# Designing a minibinder for a bacterial antibiotic biosynthesis monooxygenase

The target is a bacterial antibiotic biosynthesis monooxygenase.

Target sequence: MLAVFAKCIVQKGQEGEFLKLAHALAEKSREEAKNVSYDVLTDPQGTDNAYYFLEKWQDKAGLDLHMQQQYFVDTIAAVGKISEGDLEIHLYETV

Starting binder: QKEEEEIKEAIKALKFLIQFARSFGSEGMSEEEFNDFILSLLERFAKSTGLTIEEVLEIFYRIR

Every structure and binding outcome here is a computational prediction, not a measurement.

## Trial 1: E9W, F16L and L17M

In the binder's first helix, Glu9 touches target Lys81, Phe16 fills a patch including Ile76, Val79 and Leu87, and Leu17 meets Phe72, Val73 and Ile76. Together, the mutations shift predicted binding sharply for the worse.

The binder changes pose. Trp9 takes over much of Phe16's patch, Leu16 moves to target Ile89, and Met17 only grazes Met67. The bulky tryptophan may be pulling the helix out of register.

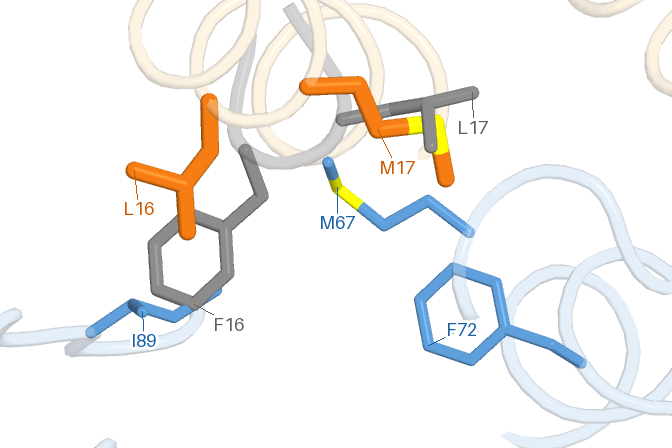
F16L and L17M near target Met67, Phe72 and Ile89, with the old binder laid onto the new pose (old side chains gray, new orange, target blue). These views use one predicted model apiece and draw its polar contacts as dashes; a bond that most other predictions lack is treated as absent in the text.

## Trial 2: K15Y, F20L and M29L

Binder Lys15 forms a salt bridge with target Asp86, Phe20 sits against Phe72, Ile76, Leu87 and Ile89, and Met29, in a loop, brushes Lys60 and Asp64. With these mutations, predicted binding is down.

Leu20 keeps the same partners, while Leu29 has no lasting contact. Tyr15 still touches Asp86 but cannot pair with its charge, a plausible part of the cost.

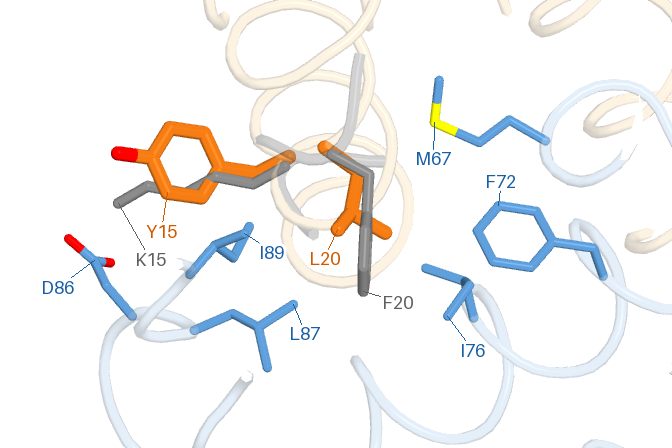
F20L and K15Y, with target Phe72, Ile76, Asp86, Leu87 and Ile89.

## Trial 3: F16Q and F37L

Binder Phe16 covers the patch around target Val79, while Phe37, in the second helix, lies against Asp64, Met67 and Gln68. The pair compromises predicted affinity.

Gln16 retains only Leu87, and Leu37 only Gln68. Removing both rings probably leaves nonpolar surface uncovered.

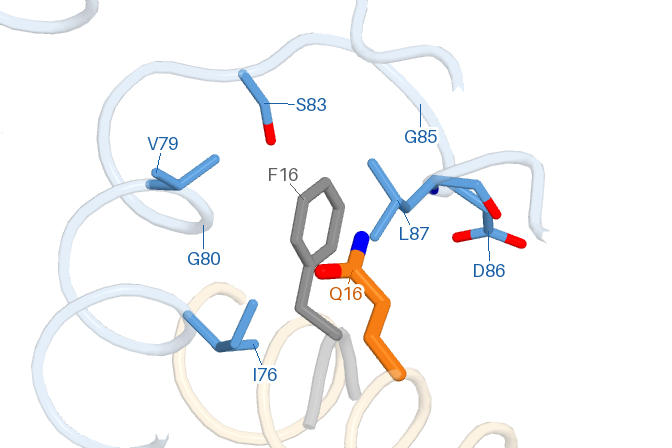
F16Q, with target Ile76, Val79, Gly80, Ser83 and Leu87.

## Trial 4: A13S, F20M and R44K

Binder Ala13 touches target Ala77, and Phe20 occupies the hydrophobic patch around Phe72. Arg44 runs along Gln68, Gln70 and Val73, hydrogen bonding to the Gln68 backbone. These mutations likely make a tighter binder, and all three enter the working design.

Ser13 adds a hydrogen bond to the Ala77 backbone, while Met20 and Lys44 keep their predecessors' partners. The new bond may help, as may methionine's flexibility, but neither is tested alone.

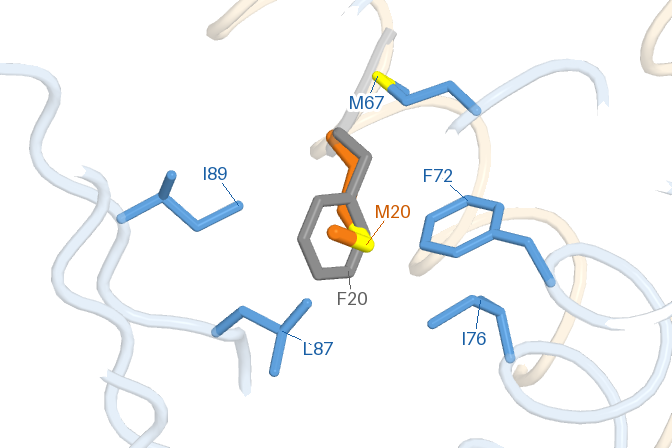
F20M, with target Met67, Phe72, Ile76, Leu87 and Ile89.

## Trial 5: Q19R, M20S and F24S

Binder Gln19 hydrogen bonds to the backbone of target Leu87. Met20 covers the Phe72 patch, and Phe24 reaches Val4, Leu63, Met67 and Ile89. Placed in the working design, the mutations shift predicted binding very unfavorably.

The binder cannot be placed reliably, so its new contacts are unknown. Swapping two large hydrophobic residues for serine probably strips out the interface's core.

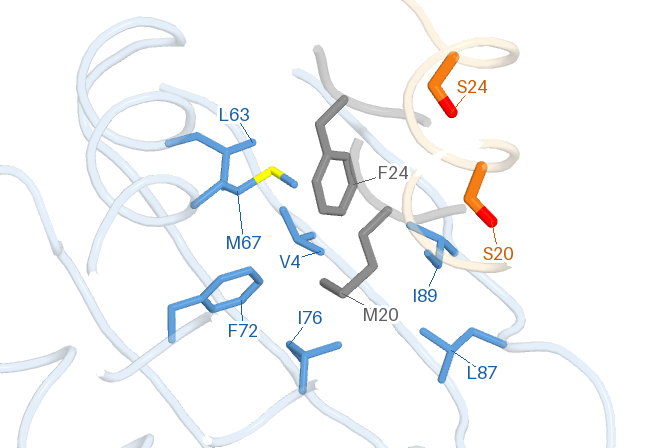
F24S and M20S laid onto the earlier design's pose, with target Val4, Leu63, Met67, Phe72 and Ile89.

## Trial 6: F16N, M20V and K44S

Binder Phe16 and Met20 flank target Leu87, and Lys44 bonds to the Gln68 backbone. With all three replaced, predicted binding is far below the working design's.

Asn16 only skims Asp86 and Leu87, Val20 keeps just Ile89, and Ser44 loses Gln68. These shorter side chains seem unable to reach across the interface.

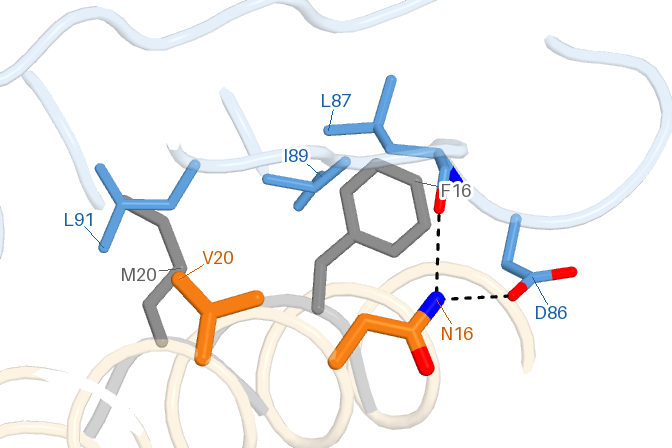
F16N and M20V near target Asp86, Leu87, Ile89 and Leu91, with the old binder laid onto the new pose.

## Trial 7: S13G, L41M and K44I

Binder Ser13 and Lys44 bond to the target backbone at Ala77 and Gln68, while Leu41 lightly touches Met67, Gln68 and Val73. The mutations reduce predicted affinity.

Met41 settles against Met67, but Gly13 and Ile44 lose those hydrogen bonds, which likely outweighs the gain. Glycine also tends to destabilize helices.

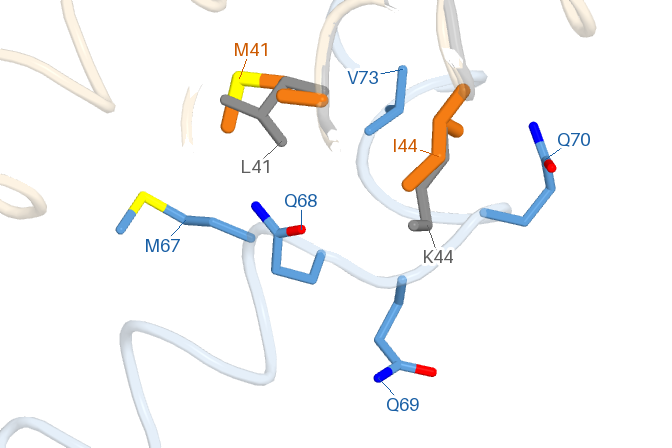
K44I and L41M, with target Met67, Gln68, Gln70 and Val73.

## Trial 8: F16I and E27L

Binder Phe16 touches target Val79, Gly80, Ser83 and Leu87. Glu27, ending the first helix, only makes a hydrogen bond from its backbone to Lys60. The pair likely gives a tighter binder, and both mutations join the working design.

Ile16 rests on Ile76 and Leu87. Leu27 keeps the backbone bond and adds contact with Leu2, Lys60 and Leu91. Extending the hydrophobic face is an appealing explanation, though either mutation could be responsible.

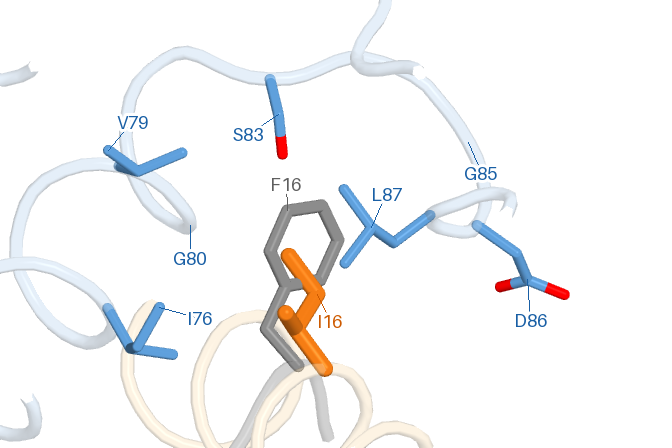
F16I, with target Ile76, Val79, Gly80, Ser83 and Leu87.

## Trial 9: E9Y, L27V and F37Y

Binder Glu9 touches target Lys81, Leu27 reaches Leu2 and Leu91, and Phe37 spans Asp64, Met67 and Gln68. These mutations move predicted binding strongly in the wrong direction.

Tyr9 stays by Lys81 but lacks a complementary charge. Val27 falls short of both leucines, and Tyr37 holds only Gln68, perhaps because its hydroxyl fits poorly. Each loss could contribute.

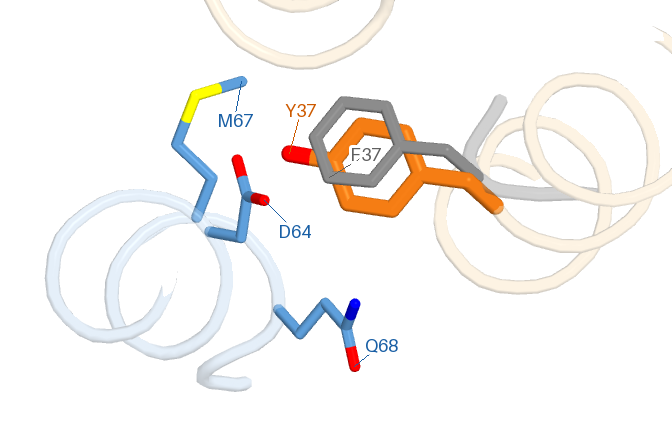
F37Y, with target Asp64, Met67 and Gln68.

## Trial 10: S23E, L27V and S48A

Binder Ser23 sits by target Ile89, Leu27 covers Leu2 and Leu91, and Ser48 hydrogen bonds to Asp74. Predicted binding with these mutations is down against the working design.

Glu23 finds no stable partner, and Val27 again misses both leucines. Ala48 touches Val73 and Asp74 without the hydrogen bond. Valine's short reach is a recurring suspect, though never isolated.

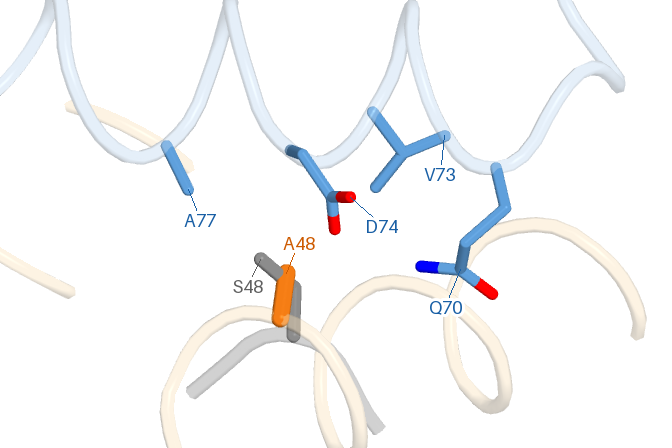
S48A, with target Gln70, Val73, Asp74 and Ala77.

## Trial 11: S13D, L17A and L27I

Binder Ser13 bonds to target Ala77, Leu17 touches Ile76, and Leu27 meets Leu2, Lys60 and Leu91. The mutations severely compromise predicted affinity.

No trustworthy pose emerges. On general chemistry, aspartate would place a charge against a backbone carbonyl, alanine could leave a cavity, and isoleucine branches differently from leucine.

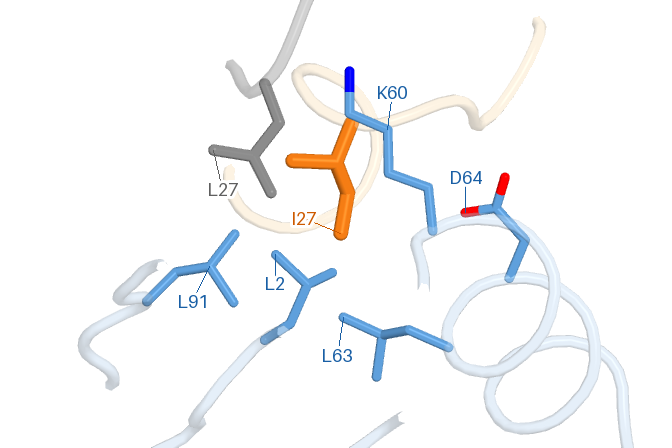
L27I, with target Leu2, Lys60, Leu63, Asp64 and Leu91.

## Trial 12: S13N and F24W

Binder Ser13 sits against target Ala77, and Phe24 now touches Lys60, Leu63, Asp64 and Met67. Enlarging both likely makes a much looser binder.

Asn13 keeps the hydrogen bond, and Trp24 reaches Val4, Ile89 and Leu91. Elsewhere, the binder's Leu27 loses its bond to Lys60, and its Ser40 loses one to Gln68. The extra bulk may disturb neighboring contacts, though the cause is unclear.

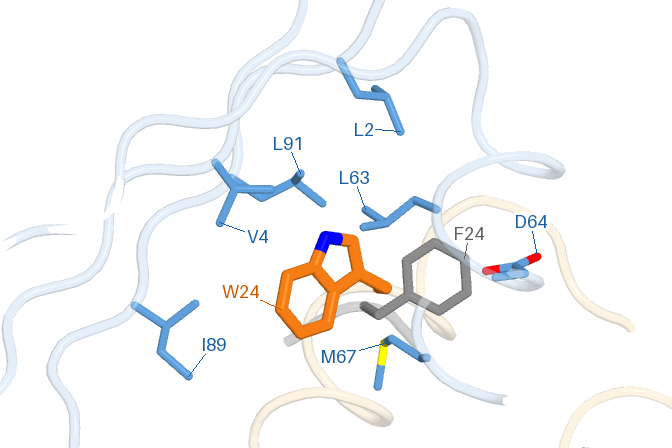
F24W, with target Val4, Leu63, Met67, Ile89 and Leu91.

## Trial 13: I16L, F24L and S48A

Binder Ile16 touches target Ile76 and Leu87, Phe24 lies by Leu63 and Met67, and Ser48 bonds to Asp74. The mutations leave predicted binding about where it was, and the working design stands.

Leu16 adds Ile89, Leu24 keeps phenylalanine's partners, and Ala48 gives up the hydrogen bond while touching Val73. All three seem tolerable here, suggesting that companion mutations drove the losses in trials 1 and 10.

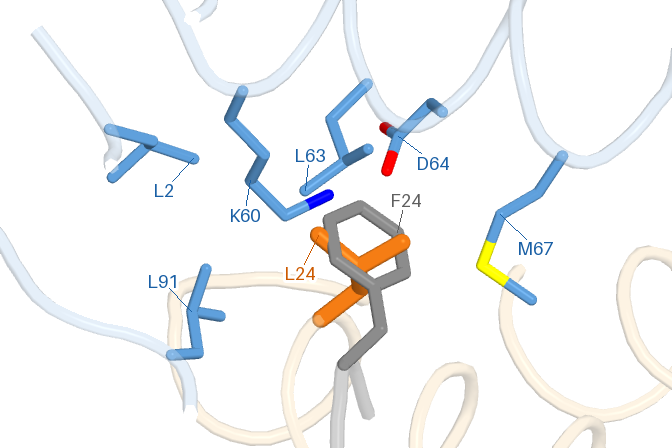
F24L, with target Lys60, Leu63, Asp64 and Met67.

## Trial 14: E9D, S40T and R64Q

Binder Glu9 touches target Lys81, Ser40 hydrogen bonds to Gln68, and Arg64, the last residue, has no regular partner. With these mutations, predicted binding is up, and the working design takes all three.

Asp9 stays beside Lys81, Thr40 trades its hydrogen bond for packing against Gln68, and Gln64 remains uninvolved. Binder Ser48 gains hydrogen bonds to Gln70 and the Asp74 backbone, so the benefit may be indirect.

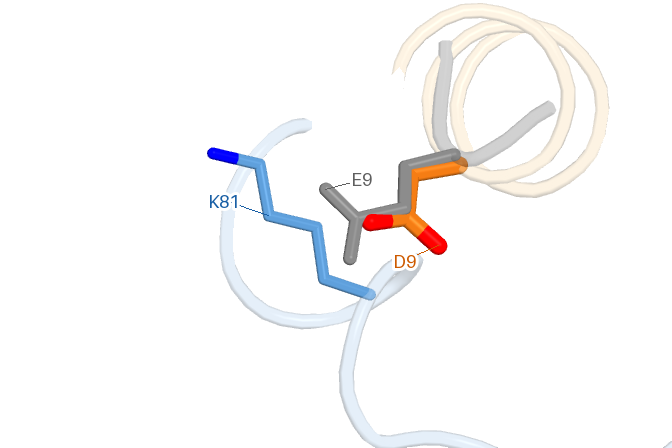
E9D, with target Lys81.

## Trial 15: S26K and F60Y

Neither binder Ser26, in the first helix, nor Phe60, in the third, consistently touches the target. The mutations spare predicted affinity and are not kept.

Lys26 and Tyr60 also stay clear of the target, which probably explains the indifference.

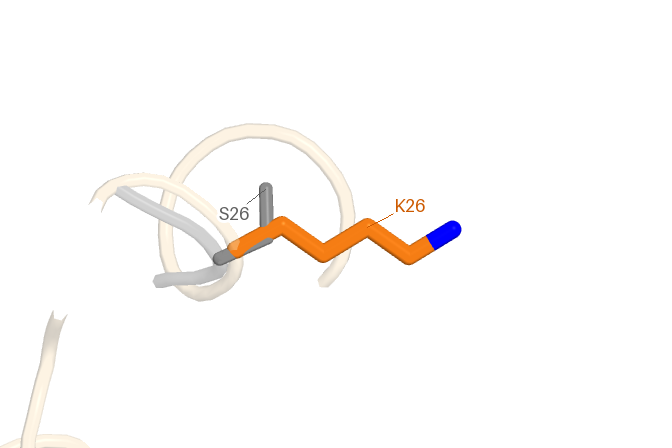
S26K, with no target residue close enough to draw.

## Trial 16: E5K, I11K and F24L

Binder Glu5 and Ile11 lie outside the interface, while Phe24 meets target Lys60, Leu63, Asp64 and Met67. The resulting binder is likely neither tighter nor looser, so the working design is unchanged.

Both lysines stay off the target. Leu24 moves toward Val4, Ile89 and Leu91, while binder Leu27 loses its packing contacts. One leucine may be compensating for the other.

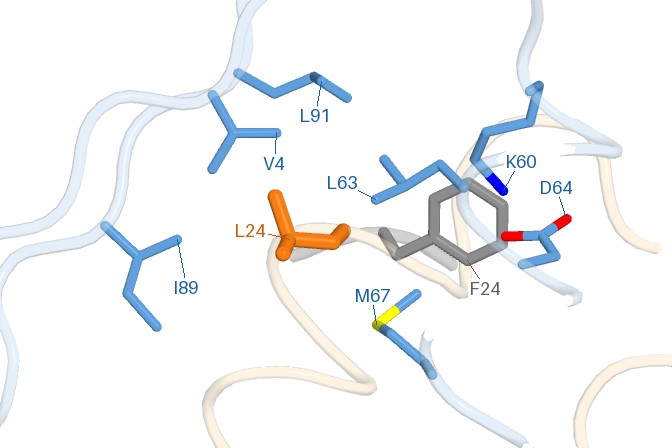
F24L, with target Val4, Lys60, Met67, Ile89 and Leu91.

## The final design

The best design comes from trial 14 and carries E9D, A13S, F16I, F20M, E27L, S40T, R44K and R64Q. Its interface is modelled with confidence, and its predicted binding is far better than the starting binder's.

Final sequence: QKEEEEIKDAIKSLKILIQMARSFGSLGMSEEEFNDFILTLLEKFAKSTGLTIEEVLEIFYRIQ

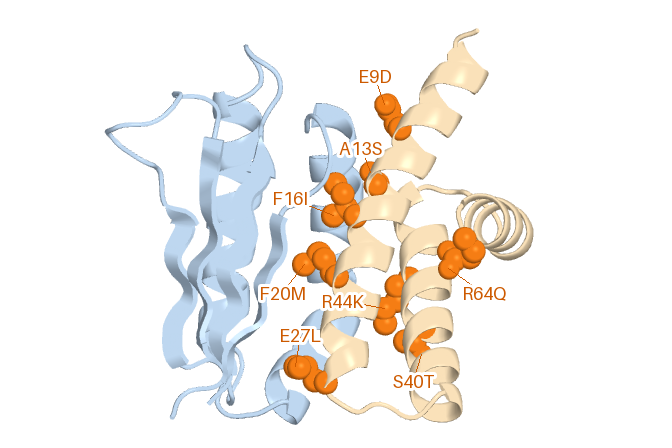
The final complex, with the target pale blue, the binder pale orange and side chains that differ from the start as orange spheres.

## What this target wants

The predictions favor a hydrophobic stripe along the binder's first helix. Ile or Leu at 16, Leu17 and Met20 cover the target surface formed by Phe72, Ile76, Leu87 and Ile89. Phe or Leu at 24 sits by target Met67, and Leu27 extends toward Leu2 and Leu91. On the second helix, Phe37 covers target Asp64, Met67 and Gln68.

Around that core, the favored binder has an acidic residue at 9 near target Lys81, a small Ser13 against Ala77, and Gln19 bonding to the Leu87 backbone. Lys15 is worth keeping for its initial salt bridge to target Asp86. A long Lys or Arg at 44 reaches the backbone of target Gln68, with binder Thr40 and Ser48 as supporting contacts.

Since mutations always came in groups, the warnings are provisional. The predictions disfavor polar residues at binder position 16, small ones at 17, 20 or 44, serine or tryptophan at 24, valine or isoleucine at 27, aromatics at 9, glycine or larger polar residues at 13, and leucine or tyrosine in place of Phe37.